The surface covered by this nanobody lay across several strands of a DUF4367 domain-containing protein from Bacillales, taking in hydrophobic and acidic patches, a helical edge and loops bearing basic residues. Nothing was measured: all structures and binding effects came from a structure prediction model.

Target: MRSHLLCIISALTLGLSTAPAYAAQEDKPQPLEEIYPQLGYKPVEEAVREFEEHTKEDLKLPTRLPPIPFTHIFGRFYEDKQYGINDGLSIEYINEDLGENHFNIDIRPLKNKIKLRNKGGQKIYRLQNGEEAIYIVDRNHTLLVFEKDHWQYMLGVSKRIADRVPPEMLVSIANSTILD

Starting nanobody: QVQLVESGGGLVQPGGSLRLSCVASGFDDDVYSSYVMGWFRQAPGKEREGLSRIFFSRGPATSYSDSVKGRFTISRDNAKNTVYLQMNSLKPEDTAVYYCARNEDWNPARWDYDYWGQGTQVTVSS

Co-folded model of the target and the binder:
Amino acid sequence: MRSHLLCIISALTLGLSTAPAYAAQEDKPQPLEEIYPQLGYKPVEEAVREFEEHTKEDLKLPTRLPPIPFTHIFGRFYEDKQYGINDGLSIEYINEDLGENHFNIDIRPLKNKIKLRNKGGQKIYRLQNGEEAIYIVDRNHTLLVFEKDHWQYMLGVSKRIADRVPPEMLVSIANSTILD
Amino acid sequence: QVQLVESGGGLVQPGGSLRLSCVASGFDDDVYSSYVMGWFRQAPGKEREGLSRIFFSRGPATSYSDSVKGRFTISRDNAKNTVYLQMNSLKPEDTAVYYCARNEDWNPARWDYDYWGQGTQVTVSS
Repeated sequence: MRSHLLCIISALTLGLSTAPAYAAQEDKPQPLEEIYPQLGYKPVEEAVREFEEHTKEDLKLPTRLPPIPFTHIFGRFYEDKQYGINDGLSIEYINEDLGENHFNIDIRPLKNKIKLRNKGGQKIYRLQNGEEAIYIVDRNHTLLVFEKDHWQYMLGVSKRIADRVPPEMLVSIANSTILD
Repeated sequence: QVQLVESGGGLVQPGGSLRLSCVASGFDDDVYSSYVMGWFRQAPGKEREGLSRIFFSRGPATSYSDSVKGRFTISRDNAKNTVYLQMNSLKPEDTAVYYCARNEDWNPARWDYDYWGQGTQVTVSS
């Protein structure tokens, strides 16, 4: 309970103890329900439907998630109206109370796939269908990149939780897109 | 060593324009790297205020505080590792030190960013 100190200061200026110190704090997070829609995020089912209508291909999503708690899920179909080469779908699993608990699924048509730069430290895993998945340790994230059907998938988590979501967990999640 | 360096501040008359630059170095980003860049300002005796943010890698998305929406535009040039803040229709109340910052937690709802520049002064007066 860090906030018990706060109400004292505003009491003495005008004879009123009214301004909660909480309203003055610059570092409080915005509610996720406010900022994510401003950035074009929406319910996952709607974003997936838009993406499928745009690409004219059915999408298969993982049926497994990392075994960590999330409070919110959002989806965003992002469209490159100018060139059509950066179209994709982002799905964000977020915890409002545990900021490191963030899991992302980024999906792109194979014609728009990202070429992976070899930075060292990449590891190759084999999925259940025999295809390869590439494990990447980026600056603050770990990623598993694989292809299935018409899509390139990128599964990502914060490095701060990588010990709870090791590469084998990401491979298990990737396999859940394949088994259906 | 990672570093953010702002430039482009200065003295300008009301109604004028400035473009701020924030050059990032040492981050070794790739096209799949996820992070958020933001612009902030702090006037003397006031709390630091978040102005704008730009989300990298998942198709760029931007947002603006109400105080600057319509007047300020955030943009980036990935080839130069630079984020810009174009400030138009400047008012005396825009006088502040302006900071760029980087949040590597790819949660765009946060204003407690991980890396900060040194700041650049913007003064709007006649």

Numbering is sequential along each chain and follows no antibody scheme. Residues belong to the nanobody unless assigned to the target, and the parent sequence is the best design at each point.

The first variant combined Ser33→Glu in CDR1 with Thr62→Ser in CDR2. Ser33 had hydrogen-bonded to target Asp138, while Thr62 only grazed target Gln38 and Leu39. Predicted affinity fell far below that of the parent sequence. Ser62 remained peripheral, but Glu33 lost the hydrogen bond and the nanobody shifted, possibly because the two carboxylates repelled each other.

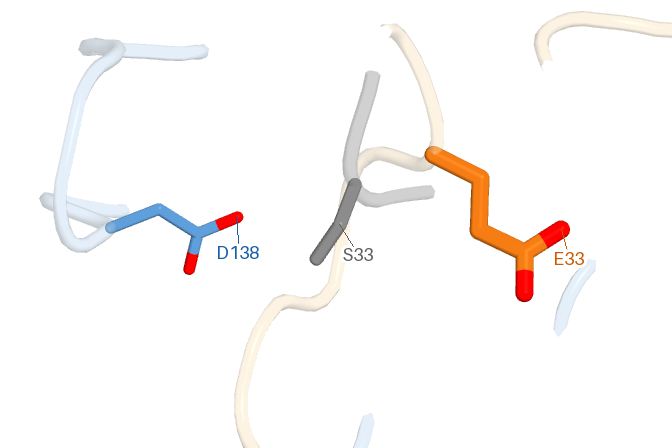
Ser33→Glu near target Asp138, with the old side chain gray, the new one orange and the target residue blue. These views use one predicted model apiece and draw its polar contacts as dashes; the description keeps to bonds found in a majority of the models.

Gly26→Gln in CDR1 and Arg53→Phe in CDR2 replaced a glycine lying near target Arg139 and an arginine hydrogen-bonded to target Gln30. Together they greatly weakened modelled binding. The nanobody could not be placed reliably, so the cause was unclear, although a phenyl ring cannot supply arginine's hydrogen bond.

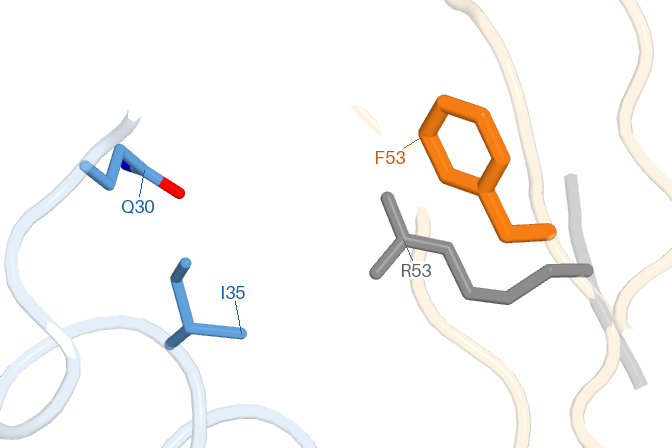
Arg53→Phe with target Gln30 and Ile35.

Tyr32→Asp was paired with Trp106→Tyr in CDR3. Tyr32 had rested against target Leu116, Ile136, Asp138, Leu143 and Met154, and Trp106 against target His102, Asn104, His141 and Gly156. The variant was predicted to bind far worse. No dependable complex emerged; placing a charge in the largely hydrophobic site of Tyr32 was a plausible cause.

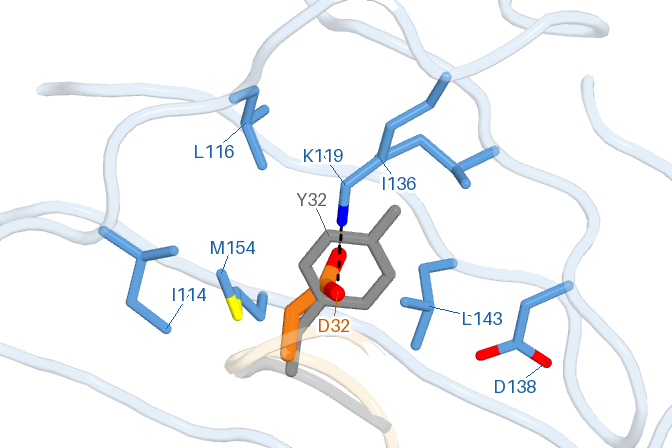
Tyr32→Asp among target Leu116, Ile136, Asp138, Leu143 and Met154.

Asp30→Ile, Ser33→Thr and Glu104→Asp altered, respectively, a salt bridge to target Arg117, the hydrogen bond to target Asp138 and a CDR3 salt bridge to target Arg139. Computed affinity stood far below the parent's. Ile30 kept only packing, and Thr33 scarcely reached its partner. The shorter Asp104 bonded to target Asn140 and His141, which apparently did not make up for the lost polar links.

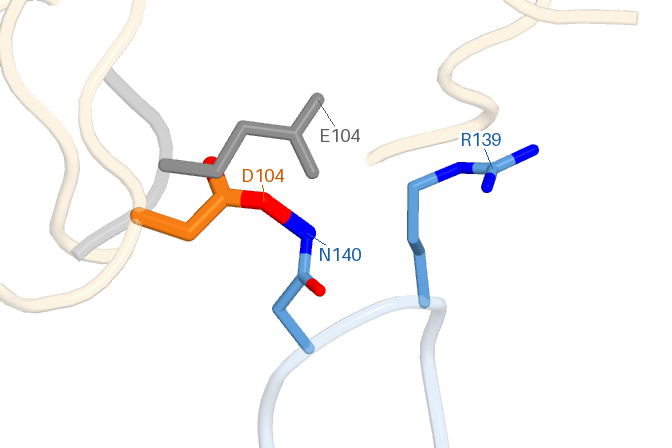
Glu104→Asp beside target Arg139 and Asn140.

Asp30→Gln and Glu104→Tyr put neutral residues in place of the same partners of target Arg117 and Arg139. The pair sharply weakened predicted binding. Gln30 made only glancing contacts, Tyr104 lay against target Asn140 and Arg160, and Tyr32 lost some packing. The two salt bridges were probably worth more than the new contacts.

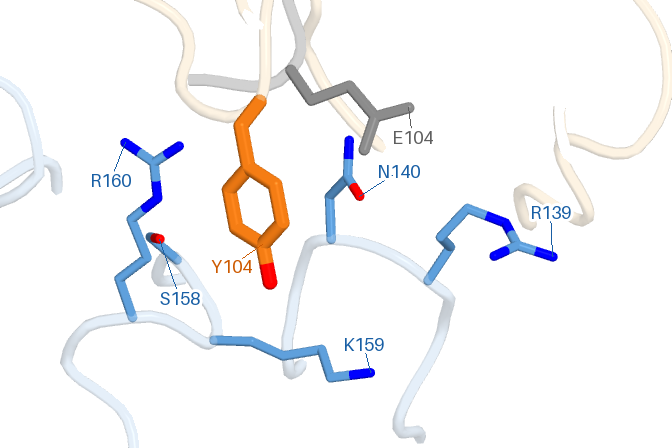
Glu104→Tyr with target Arg139, Asn140 and Arg160.

Arg58→Thr in CDR2 came with Trp106→Met. Arg58 had formed a salt bridge with target Glu92 and, like Trp106, touched target Asn104. This variant was expected to bind better and became the parent sequence. Thr58 hydrogen-bonded to target Tyr78 and Asp106 and met target Ile114, while Met106 lay against target His102. A short side chain at 58 may have fitted the strands better, though neither change was tested alone.

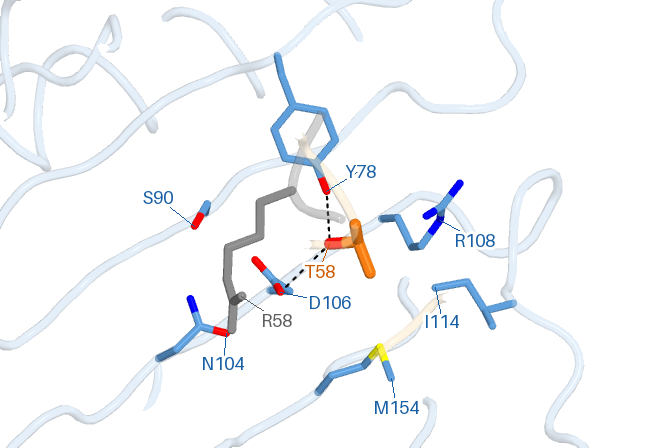
Arg58→Thr with target Tyr78, Asn104, Asp106 and Ile114.

Ala61→Gly and Asn103→Asp changed a CDR2 residue resting on target Leu39 and a CDR3 residue with no lasting target contact. Modelled affinity dropped far below the parent's. Gly61 only brushed the leucine, Asp103 found no partner, and the binder shifted, separating Thr58 from target Tyr78 and Ile114. Removing the methyl group may have loosened CDR2.

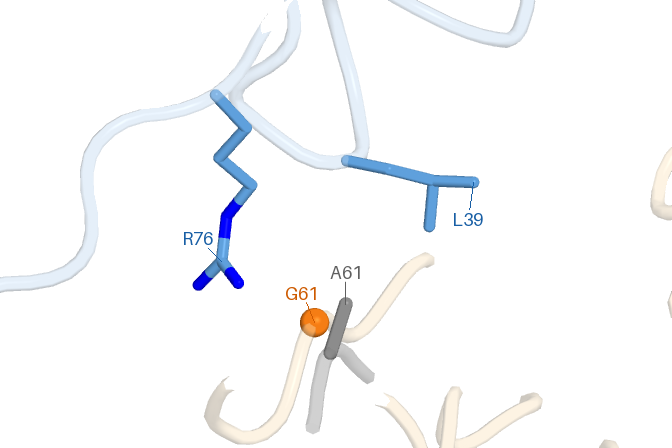
Ala61→Gly near target Leu39 and Arg76.

Ser33→Tyr, Phe55→Ile and Thr58→Asp were made together. Ser33 had bonded to target Asp138, Phe55 had leaned on target Leu39, and Thr58 had bonded to target Tyr78 and Asp106. The changes severely weakened computed binding. No reliable binding mode remained, leaving crowding at 33 and repulsion between Asp58 and target Asp106 as conjectures.

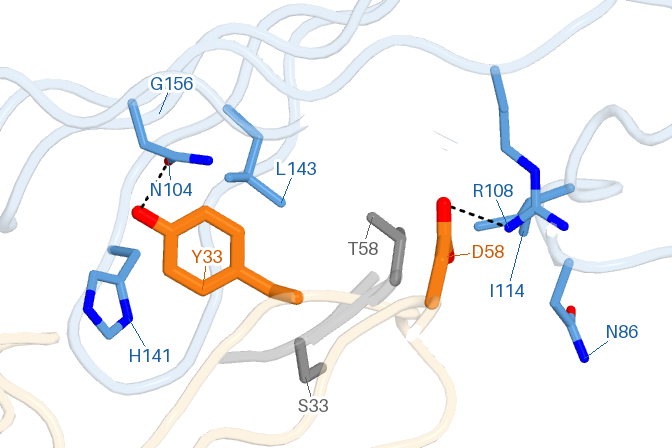
Thr58→Asp and Ser33→Tyr with target Asn104, Arg108, Ile114 and His141.

Asp28→Glu and Ser34→Pro both fell in CDR1. Asp28 had formed salt bridges with target Arg117 and Lys119, and Ser34 backbone hydrogen bonds with target Asn140 and His141. The variant was predicted to bind much worse. Glu28 held no stable contact despite its unchanged charge, and Pro34 kept only the bond to target Asn140, perhaps because proline lacks a backbone NH.

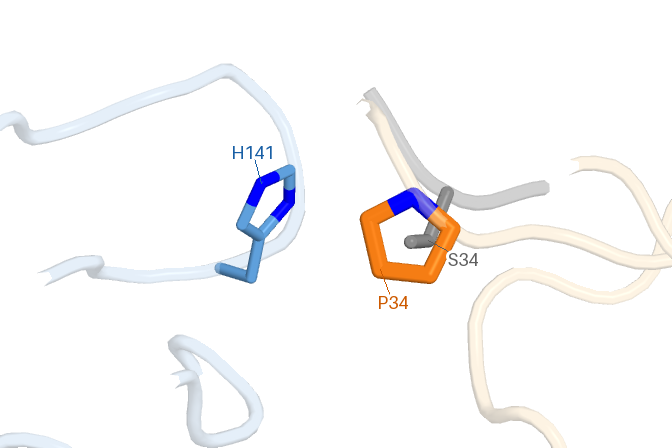
Ser34→Pro beside target His141.

Ser33→Gly, Ser34→Phe and Phe55→Tyr replaced the serines bonded to target Asp138, Asn140 and His141 and the ring on target Leu39. Expected affinity lay far below the parent's. Phe34 packed against target Asn104, His141, Leu143 and Met154, and Tyr55 bonded to target Glu92. However, the binder moved and Val31 and Tyr32 lost hydrophobic contacts, suggesting that the new packing displaced a better arrangement.

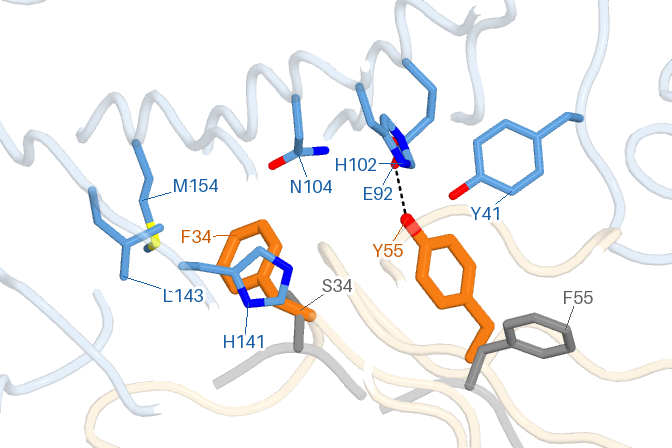
Ser34→Phe and Phe55→Tyr with target Tyr41, Glu92, His141 and Leu143.

Asp28→Gly, Ser34→Arg and Thr58→Val changed the residues paired, respectively, with target Arg117 and Lys119, target Asn140 and His141, and target Tyr78 and Asp106. They strengthened predicted binding and were all carried forward. In a shifted complex, Arg34 formed salt bridges with target Glu92 and Asp106, while Val58 packed along target Gly88 to Ser90 and Asp106. These gains plausibly outweighed the salt bridges lost at Gly28.

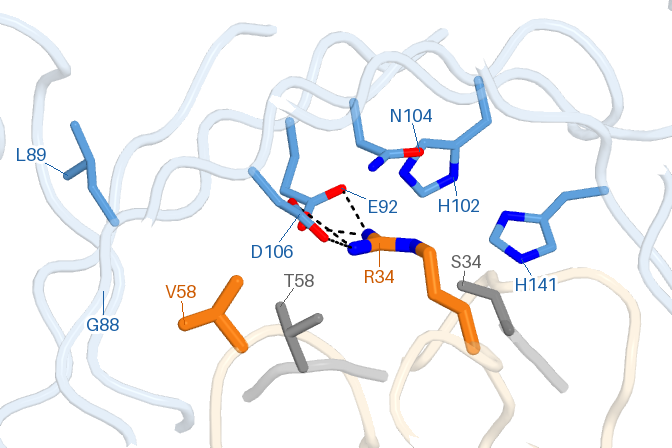
Thr58→Val and Ser34→Arg with target Gly88, Leu89, Glu92 and Asp106.

Arg34→Thr and Trp111→Arg replaced that bridging arginine and a CDR3 tryptophan skimming target Asp27, Lys28 and Gln30. The variant was modelled to bind worse. Thr34 made only faint contacts, and Arg111 rested on target Pro29. The likely cost was the loss of a long, positive side chain between the two target acids.

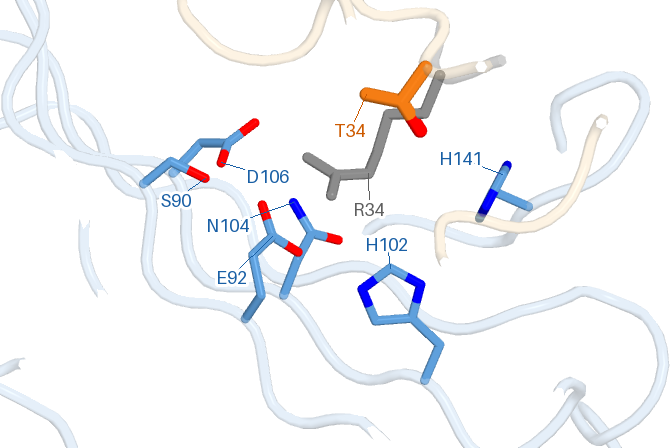
Arg34→Thr with target Glu92, Asn104, Asp106 and His141.

Ser57→Ile, Val58→Arg and Pro108→Ile followed. Ser57 had lightly touched the target around Tyr41, Val58 had lain along target Gly88 to Ser90, and Pro108 against target Tyr36 and Leu39. Computed affinity ended far below the parent's. Ile57 met target Tyr41, and Ile108 retained only target Tyr36. Arg58 paired with target Asp106 but approached target Arg108; this repulsion, and a shift that cost Val31 and Tyr32 hydrophobic contacts, may have contributed.

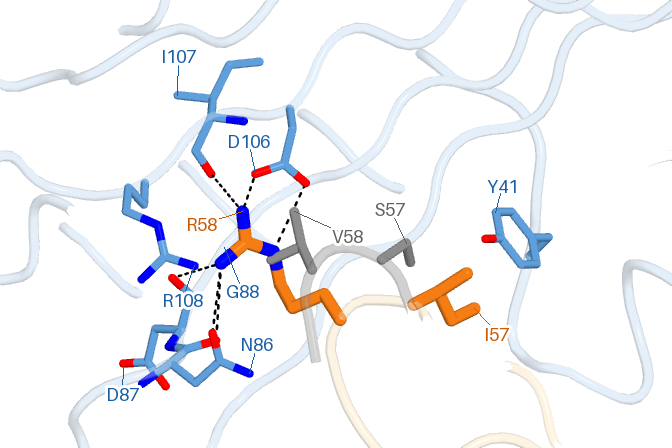
Val58→Arg and Ser57→Ile with target Tyr41, Asn86, Asp106 and Arg108.

Gly28→Asp and Met106→Trp reinstated two starting residues. Gly28 had hardly touched target Lys119 and Asp138, while Met106 had contacted target His102, Asn140, His141 and Ser158. The changes strengthened modelled binding, giving a new parent sequence. Asp28 again bridged target Arg117 and Lys119, and Trp106 settled against target Tyr36, Tyr41, Glu92 and His102. The accompanying shift left Val58 on target Asp106 and Met154. Both charge pairing and broader aromatic packing could have helped.

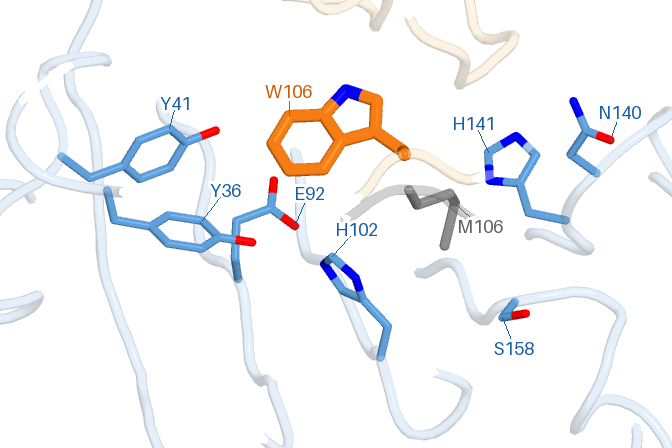
Met106→Trp with target Tyr36, Tyr41, Glu92 and His102.

Ser33→Asp and Trp106→Tyr altered the partner of target Asp138 and the ring in that aromatic site. The variant was expected to bind far worse. Asp33 brought a like charge near target Asp138, and Tyr106 held only target His102, so repulsion and reduced packing were both plausible causes.

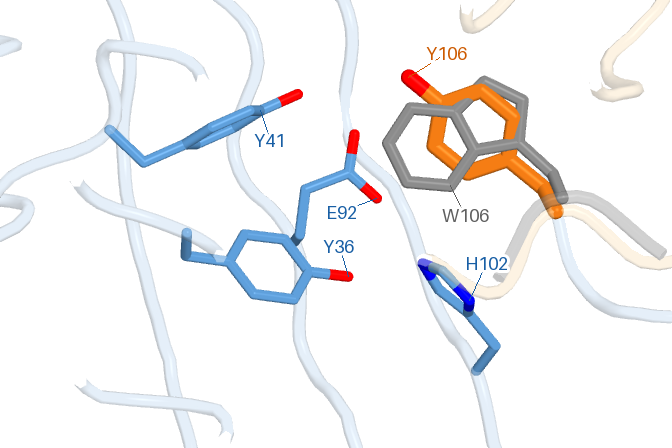
Trp106→Tyr with target Tyr36, Tyr41, Glu92 and His102.

Ser33→Arg and Phe55→Met changed the residues contacting target Asp138 and Leu39. Predicted affinity stood below the parent's. Met55 kept the leucine contact, but Arg33 barely engaged the aspartate despite its opposite charge. The binder shifted and Asp28 and Asp30 lost salt bridges, possibly because arginine was too large for position 33.

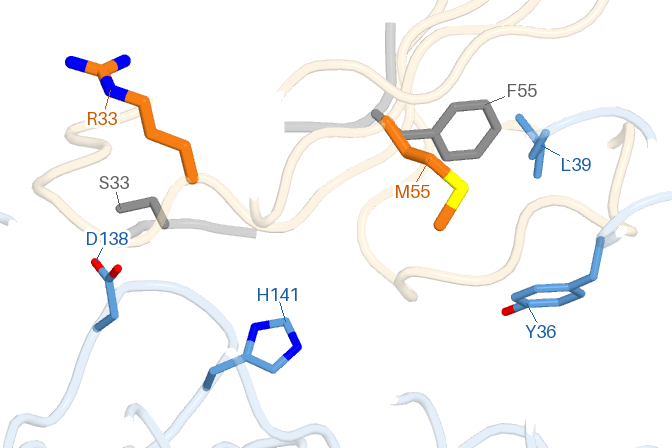
Phe55→Met and Ser33→Arg with target Tyr36, Leu39, Asp138 and His141.

The best design was the variant produced by Gly28→Asp and Met106→Trp. It differed from the start only by Ser34→Arg and Arg58→Val, and was predicted to bind far better, through a confidently modelled interface.

Final nanobody: QVQLVESGGGLVQPGGSLRLSCVASGFDDDVYSRYVMGWFRQAPGKEREGLSRIFFSVGPATSYSDSVKGRFTISRDNAKNTVYLQMNSLKPEDTAVYYCARNEDWNPARWDYDYWGQGTQVTVSS

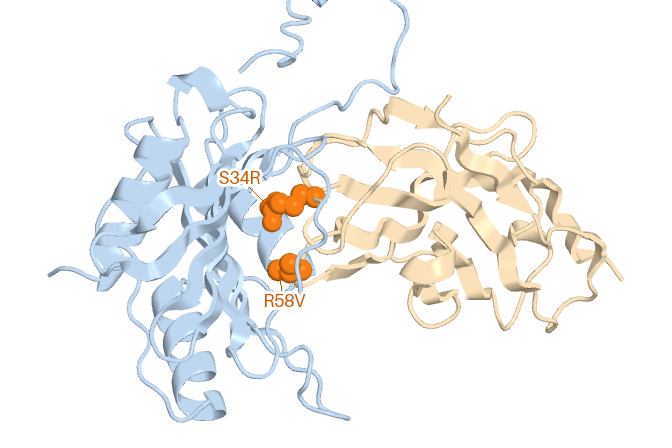
The final complex, with the target pale blue, the nanobody pale orange and the side chains that differ from the start as orange spheres.

Because changes always came in groups, the preferences at single positions remained inferences. In CDR1, the predictions favored aspartates at 28 and 30 facing target Arg117 and Lys119, Val31 and Tyr32 on the hydrophobic patch, a small serine at 33 bonded to target Asp138, and arginine at 34 spanning target Glu92 and Asp106. In CDR2 they favored a compact, uncharged residue at 58, with Phe55 and Ala61 against target Leu39. In CDR3 they favored Glu104 and Asp105 opposite target Arg139 and Arg160, tryptophan at 106 among the target's aromatic residues, and Pro108 on the helical edge. They argued against replacing Ser33, putting a charge at 32 or 58 or a tyrosine at 106, and adding bulk that gained contacts at the expense of the Val31 and Tyr32 packing.